Target, a halobacterial output domain-containing protein (possibly one domain of it): MNAPAPTRTHDPISVRVVTAVAEAAGTDPIDLEPPLYHSVDPEALDRLLCTGLDGQIRFEYRGYTVTVQGDGTVSVDGVTDTDSQ

Starting antibody Fv: VH: QVQLQESGPGLVKPSETLSLTCTVSGGSIKTLNYDWGWIRQPPGKGLEWIGSIGIIVRLNYNPSLKSRVTISVDTSKNQFSLKMNSMTAADTAVYYCARANYVYDLTNPYHHYEYFDYWGQGTLVTVSS VL: QSALTQPPSVSGAPGQRVAISCTGSSANIDTRTGFHWYQQLPRTAPKLLIYGNSERPSGVPDRFSGSQSGTSASLVITGLQPEDEADYFCQSYDPILRVTVFGTGTKVTVL

Predicted structure:
Amino acid sequence: MNAPAPTRTHDPISVRVVTAVAEAAGTDPIDLEPPLYHSVDPEALDRLLCTGLDGQIRFEYRGYTVTVQGDGTVSVDGVTDTDSQ
Amino acid sequence: QVQLQESGPGLVKPSETLSLTCTVSGGSIKTLNYDWGWIRQPPGKGLEWIGSIGIIVRLNYNPSLKSRVTISVDTSKNQFSLKMNSMTAADTAVYYCARANYVYDLTNPYHHYEYFDYWGQGTLVTVSS
Amino acid sequence: QSALTQPPSVSGAPGQRVAISCTGSSANIDTRTGFHWYQQLPRTAPKLLIYGNSERPSGVPDRFSGSQSGTSASLVITGLQPEDEADYFCQSYDPILRVTVFGTGTKVTVL
Repeated sequence: MNAPAPTRTHDPISVRVVTAVAEAAGTDPIDLEPPLYHSVDPEALDRLLCTGLDGQIRFEYRGYTVTVQGDGTVSVDGVTDTDSQ
Repeated sequence: QVQLQESGPGLVKPSETLSLTCTVSGGSIKTLNYDWGWIRQPPGKGLEWIGSIGIIVRLNYNPSLKSRVTISVDTSKNQFSLKMNSMTAADTAVYYCARANYVYDLTNPYHHYEYFDYWGQGTLVTVSS
Repeated sequence: QSALTQPPSVSGAPGQRVAISCTGSSANIDTRTGFHWYQQLPRTAPKLLIYGNSERPSGVPDRFSGSQSGTSASLVITGLQPEDEADYFCQSYDPILRVTVFGTGTKVTVL
């Protein structure tokens, strides 16, 4: 039985998106290019998804398809972020 | 132990561009944990937020200044910068750089705020007219 | 537009209690936003004093306290000391205009 890795469960959705994309890309999040704010409005993303809307939001970032569920679950090219709760 | 220090010219001619740099020591700007902001204070007056950058994640400007402000980072030098075009006498102020905590509340999406826990000493920029 | 109004000055004798109000002029800054407070000693940079309405950073004495009610916030200084003579600024956020807003400032004079 594997111990779960330490996670930042209080991070904004915008931060969780960059972290998930960086993991998929095999790079440090702070080295991502272009910045997230070139592809999506991070404040709008963080606020919209906190309302608990049923459904999902899908957008392209750095060549990846990012999907964010109404419960805040983040996936990148279909791989779910295991740190999301 | 984090310290911020503004650098740049103290005198700018009207219509020219202000360029300031904030050097961060005792901590890394290469982090998702903090935002980095610019705030100004005209002599004898209050504080005005110019803008903040959360490296790679977010970039926000005061709407009243947005058309002439650019904030950028140079992670290799552990610095962030302010450029402000078309300076006038009204832009004479002490300019501060500051580190911000960005707080996000999943239970209340409007309880979403930024506060500045470390400030540089400030640098006076005078626009000669 | 978005503004946070504070009294221009307040004063008290050493040991007394003073209170500083901070009131939003816009409905956008209401119960949904946090209020923060800064102390600015003469000829120095602002220093964070209170964040999230009532939280004190490490090193800030407990004689400083903050609260919020509706579109207003209050900073209270008890046991007023000569070194408390400074300018005090509140700060909040307008989520509609997406602007960080500082208050007009209050000069505290220790008599």

The site spans helical residues, including Val15, Ile30, Tyr37, Glu43 and Arg47, and loop residues such as Pro12. Antibody residues are marked VH or VL and numbered sequentially along each chain; unmarked residues are the target's. All structures and binding changes are computed, not measured.

## Mutant 1

VH Leu32Phe/Leu59Phe/Tyr102Trp/Leu106Ala alters residues touching, respectively, Val15 and Ile30, Tyr37, Pro12 and, faintly, Thr9. If only predicted improvements merit funding, does it qualify?

Result: No, predicted binding falls sharply. No reliable pose emerges. Three enlarged side chains may crowd the interface, but none is individually implicated.

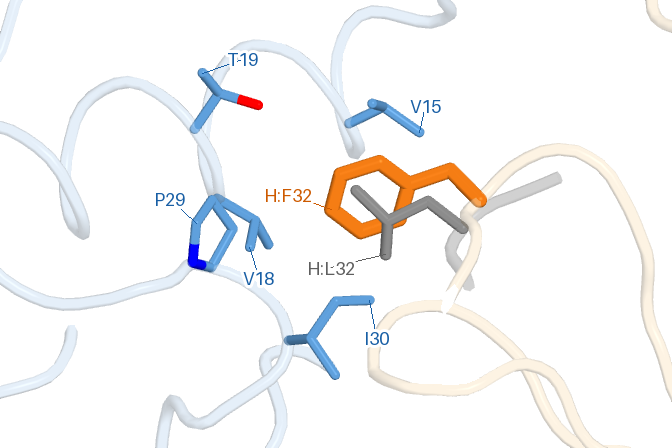
VH Leu32Phe near Val15 and Ile30, with the old side chain gray, the new orange and target residues blue. Here and below, any dashes link polar atoms that lie close in one sampled model; only those that persist from model to model count as bonds in the text.

## Mutant 2

VH Leu32Tyr alone replaces the leucine against Val15 and Ile30. Is it harmful or helpful?

Result: Harmful, by prediction. Tyrosine keeps both contacts and adds Pro29, but VH Ile56 loses the target's Leu32. This patch may fit leucine better than a rigid ring.

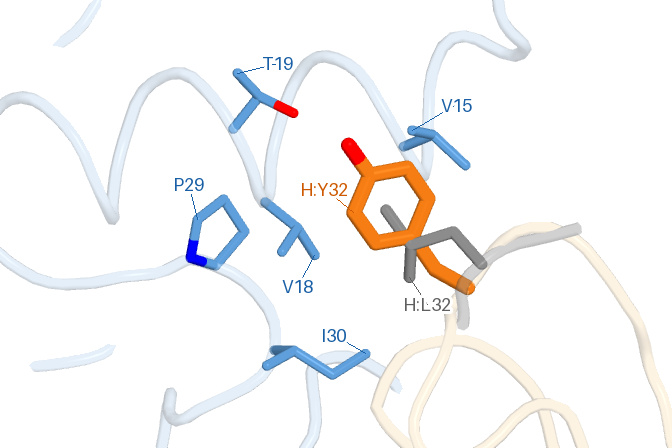
VH Leu32Tyr near Val15, Pro29 and Ile30.

## Mutant 3

VH Val103Tyr enlarges a residue with no lasting target contact. Can we order it without risking binding?

Result: Yes, predicted binding improves, making this the incumbent. The tyrosine also lacks firm contact, but VH Arg58 gains a hydrogen bond to Ser14, VH Tyr104 reaches Asp11 and VH Leu106 reaches Leu49. It probably helps indirectly, by shaping CDR-H3.

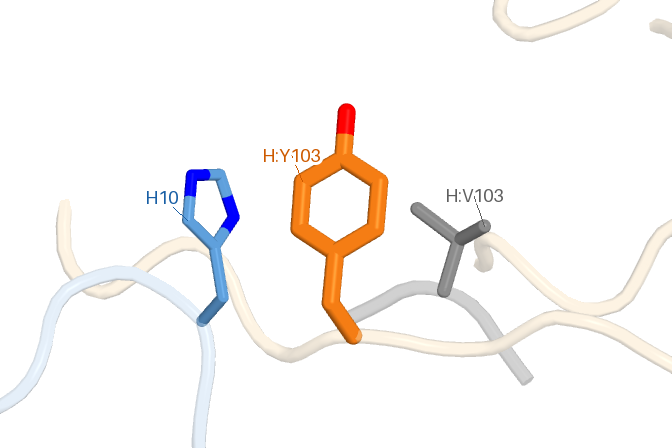
VH Val103Tyr near His10.

## Mutant 4

VH Val57Met replaces a valine resting against Ser14 and Val15. Does the grip change?

Result: Yes, the modelled grip is far weaker, with no dependable pose. Long, flexible methionine may fit this helix surface poorly compared with a compact, branched side chain.

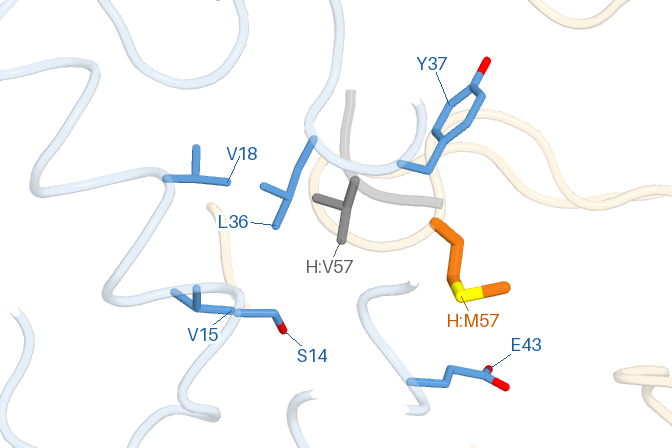
VH Val57Met near Ser14, Val15 and Val18.

## Mutant 5

Consider VH Ile56Lys/Val57Ile/Arg58Phe with VL Thr33Asp. VH Ile56 touches Val18 and Leu32 and bonds backbone-to-backbone with Leu36. VH Val57 meets Ser14 and Val15, VH Arg58 meets Ser14 and Pro42, and VL Thr33 is unengaged. Should we anticipate weaker binding?

Result: No, better binding is predicted, and this becomes the incumbent. VH Lys56 keeps the Leu36 bond, lies along Ile30 to Leu32 and forms a salt bridge with Glu33. VH Ile57 adds Val18 and a backbone bond with Tyr37, VH Phe58 retains Pro42, and VL Asp33 pairs with Arg47. Complementary charges and fuller packing plausibly share the credit.

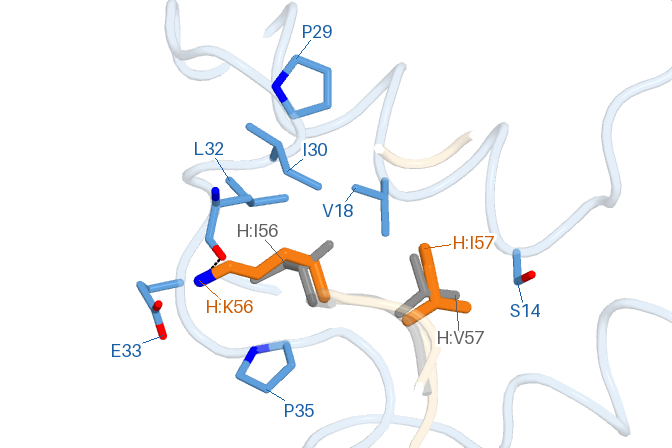
VH Ile56Lys/Val57Ile near Ser14, Val18 and Glu33.

## Mutant 6

VH Lys56Glu/Tyr102Ile/Pro109Lys with VL Asp30Ser changes, respectively, the Glu33 partner, a Pro12 contact, an unengaged proline and an Arg47 salt-bridge partner. Is binding lost?

Result: Yes, predicted binding drops steeply, and the pose is uncertain. Glutamate could repel Asp31 and Glu33, though the other swaps may matter as much.

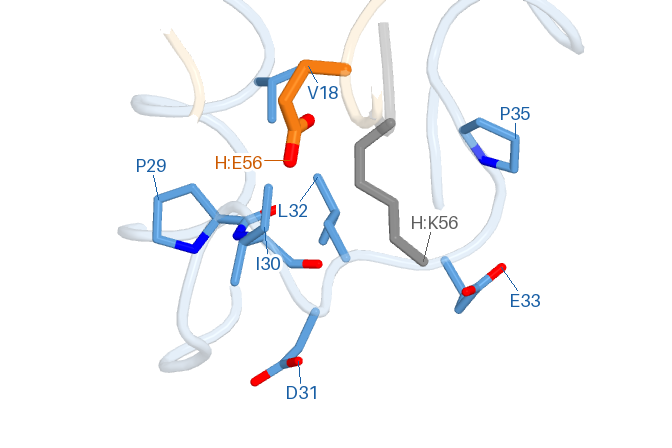
VH Lys56Glu, laid onto the incumbent's pose, near Asp31 and Glu33.

## Mutant 7

In VH Leu59Val/Tyr104Asn/Pro109Gln/His111Leu, the original leucine touches Tyr37 and the tyrosine covers His10 to Pro12; the others make no regular contact. Does it earn a place in an improvements-only budget?

Result: No, computed binding is much worse, without a trustworthy pose. Shrinking the two contacting side chains may sacrifice too much packing.

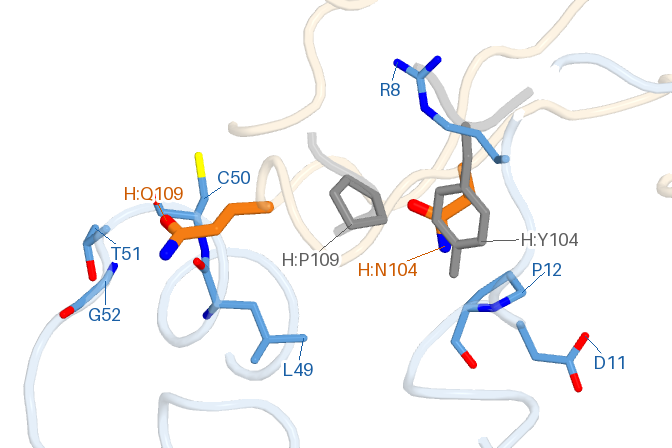
VH Tyr104Asn/Pro109Gln near Asp11, Pro12 and Cys50.

## Mutant 8

VH Thr31Ile/Tyr103Val/His112Leu replaces residues that graze Ile30, graze Pro6 and rest against Asp46, respectively. Does it help or harm?

Result: It does substantial predicted harm. The pose shifts, VH Leu112 leaves Asp46, and VH Leu32 loses Ile30. Undoing the earlier tyrosine swap may contribute, as may placing leucine beside an acid.

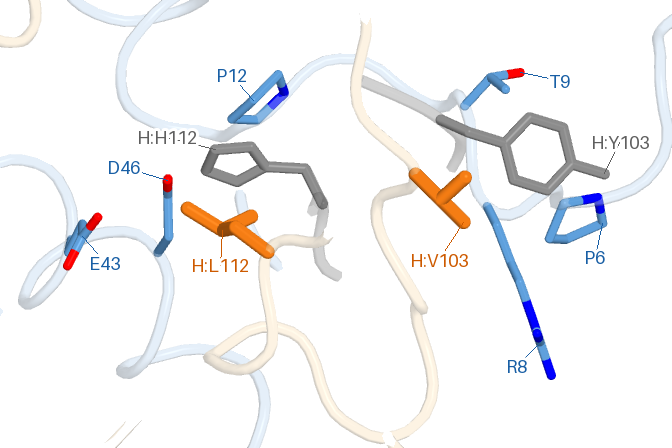
VH His112Leu/Tyr103Val near Pro6, Arg8 and Asp46.

## Mutant 9

VH Tyr104Phe/Leu106Ile/Tyr110Glu changes the ring covering His10 to Pro12 and two unengaged residues. Is it safe to order?

Result: No, binding is expected to drop. VH Phe104 keeps Asp11 and Pro12 and bonds to His10's backbone, VH Ile106 reaches His10 and Leu49, and VH Glu110 brushes Cys50. These contacts do not explain the decline.

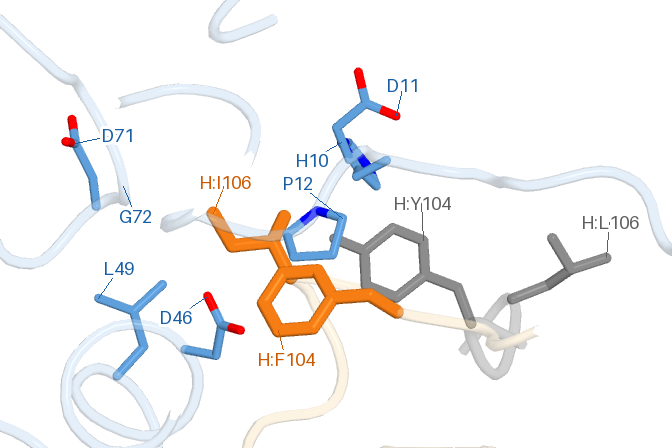
VH Tyr104Phe/Leu106Ile near His10, Pro12 and Leu49.

## Mutant 10

VH Asn101Asp/Pro109Arg with VL Asp30Gly replaces two unengaged residues and a salt-bridge partner of Arg47. Does the antibody hold on differently?

Result: Yes, it holds better in the model and becomes the incumbent. The pose shifts and that salt bridge disappears, but VH Asp101 and VH Tyr102 hydrogen-bond to His10, and VH Arg109 meets Cys50. Better anchoring of the target's N-terminal loop may outweigh the loss, though no swap is isolated.

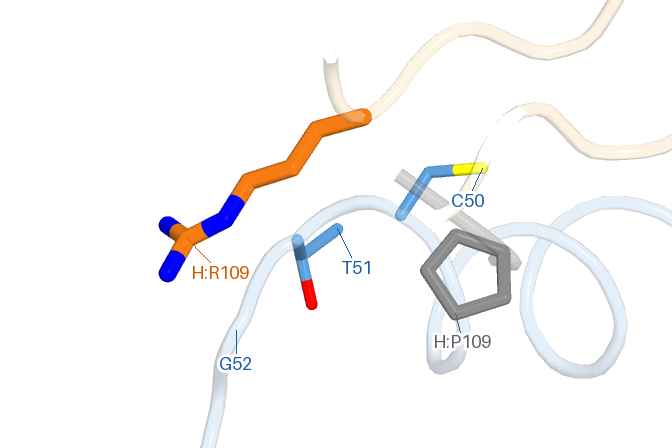
VH Pro109Arg near Cys50 and Thr51, with the old binder laid onto the new pose.

## Mutant 11

Take VH Tyr102Asn/Tyr104Leu/Tyr110Gly. The first tyrosine engages His10 and Pro12; the second spans Thr9, Pro12, Asp46, Leu49 and Cys50; the third skims Cys50. Would one anticipate poorer binding?

Result: Yes, far poorer binding is predicted. VH Asn102 only grazes Pro12, VH Leu104 loses Asp46 and Cys50, and VH Leu106 loses its backbone bond with Thr7. Smaller side chains probably cannot bridge loop and helix as well.

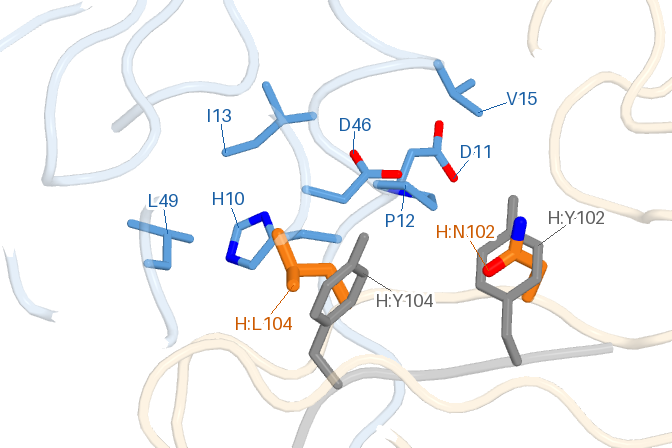
VH Tyr104Leu/Tyr102Asn near His10, Pro12 and Leu49.

## Mutant 12

VH Lys56Gln/Ile57Val/Phe58Arg with VL Arg32Gly replaces, respectively, the Glu33 partner, a residue touching Ser14, Val15, Val18 and Pro42, one grazing Tyr37 and Pro42, and one grazing Arg47. Does binding suffer?

Result: No, predicted binding is roughly preserved, and the incumbent stays. The Glu33 bridge and some packing go, but VH Gln56 bonds to Ile30's backbone, while VH Arg58 bonds to Ser14 and pairs with Asp46. These gains may offset the losses.

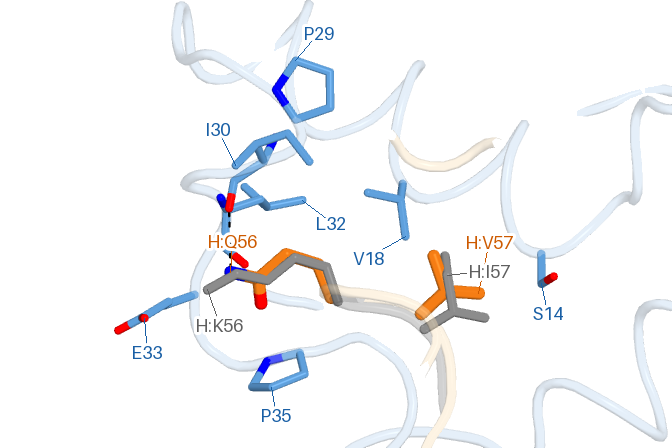
VH Lys56Gln/Ile57Val near Ser14, Ile30 and Glu33.

## Mutant 13

VH Tyr102Ile alone replaces the tyrosine engaging His10 and Pro12. Does it qualify as an improvement?

Result: No, predicted binding plunges. Isoleucine keeps Pro12 but loses His10, and VH Leu106 releases Thr7 and Thr9. Tyrosine apparently helps secure the whole loop, which fits the poor showing of mutants carrying tryptophan or asparagine here.

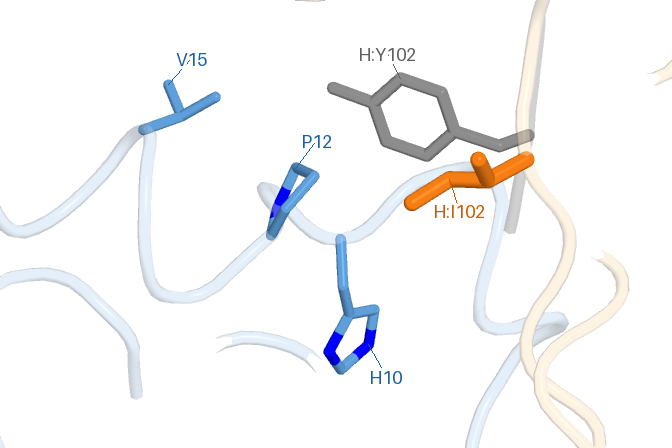
VH Tyr102Ile near His10, Pro12 and Val15.

## Mutant 14

VH Thr31Trp enlarges a residue just brushing Ile30. Is that helpful or harmful?

Result: Neither; the prediction is about neutral, so the incumbent stays. Tryptophan makes no persistent contact, suggesting its bulk sits outside the interface.

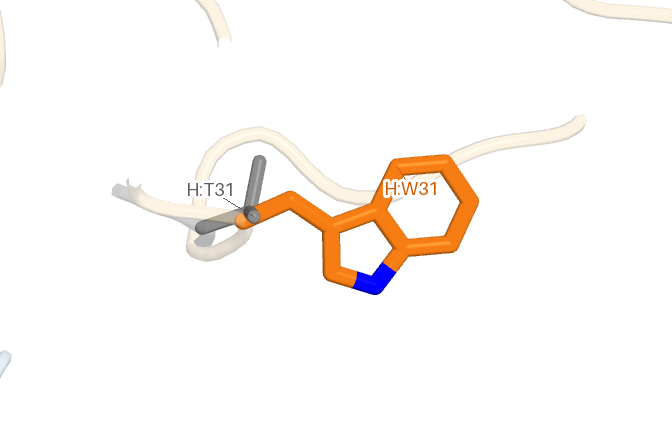
VH Thr31Trp, with no target residue close enough to draw.

## Mutant 15

VH Leu59Pro/Tyr102Asp/Tyr104Arg with VL Pro95Gly changes the Tyr37 contact, both rings on Pro12 and a proline skimming Glu43 and Arg47. Can we order it without worry?

Result: No, binding is predicted to fall heavily, with no convincing pose. Charged replacements for both rings probably pack poorly, and proline may distort CDR-H2.

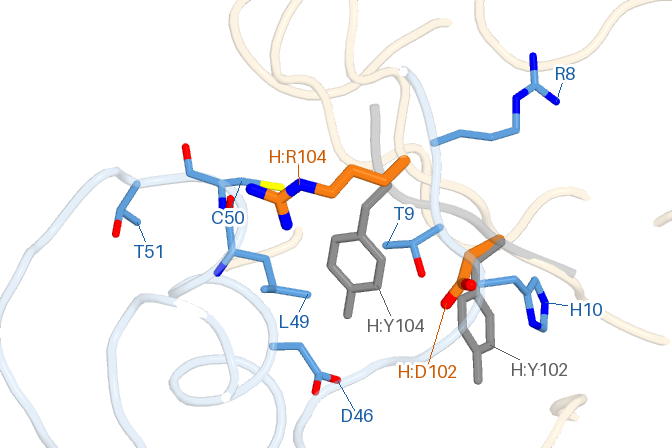
VH Tyr104Arg/Tyr102Asp, laid onto the incumbent's pose, near His10, Asp46 and Leu49.

## What the target wants

Mutant 10 is the best overall, with a confident modelled interface and far better predicted binding than the start. It carries VH Ile56Lys/Val57Ile/Arg58Phe/Asn101Asp/Val103Tyr/Pro109Arg and VL Asp30Gly/Thr33Asp.

Its sequence: VH: QVQLQESGPGLVKPSETLSLTCTVSGGSIKTLNYDWGWIRQPPGKGLEWIGSIGIKIFLNYNPSLKSRVTISVDTSKNQFSLKMNSMTAADTAVYYCARADYYYDLTNRYHHYEYFDYWGQGTLVTVSS VL: QSALTQPPSVSGAPGQRVAISCTGSSANIGTRDGFHWYQQLPRTAPKLLIYGNSERPSGVPDRFSGSQSGTSASLVITGLQPEDEADYFCQSYDPILRVTVFGTGTKVTVL

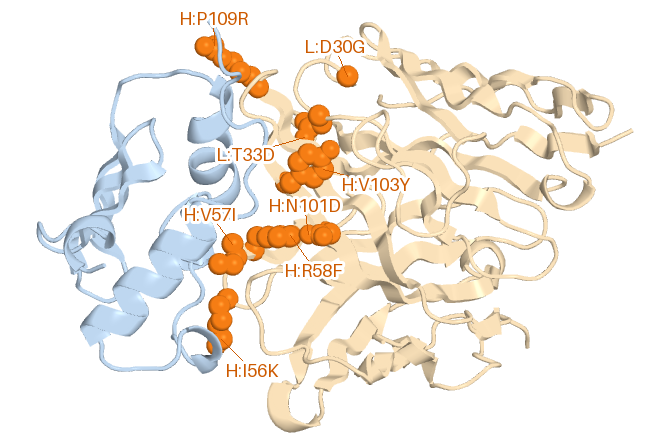
The final complex, with the target pale blue, the binder pale orange and changed side chains as orange spheres.

The predictions favor tyrosines in CDR-H3: VH Tyr102 against His10 and Pro12, VH Tyr103 apparently shaping the loop, and VH Tyr104 reaching from Thr9 to Cys50, although that last position is never varied alone. Around Val15 and Val18, they favor leucine at VH 32 and valine or isoleucine at VH 57.

The best model also matches charges: VH Lys56 with Glu33, VL Asp33 with Arg47, VL Glu55 with Arg8, and VL Arg98 with Asp41 and Glu43. Some pairs appear exchangeable, since VH Gln56 is tolerated alongside VH Arg58. Backbone bonds from VH 56 and 57 to Leu36 and Tyr37 add further anchoring.

The clearest things to avoid, by prediction, are tyrosine at VH 32, methionine at VH 57 and isoleucine at VH 102. An acid at VH 56 is also suspect, though seen only in combination.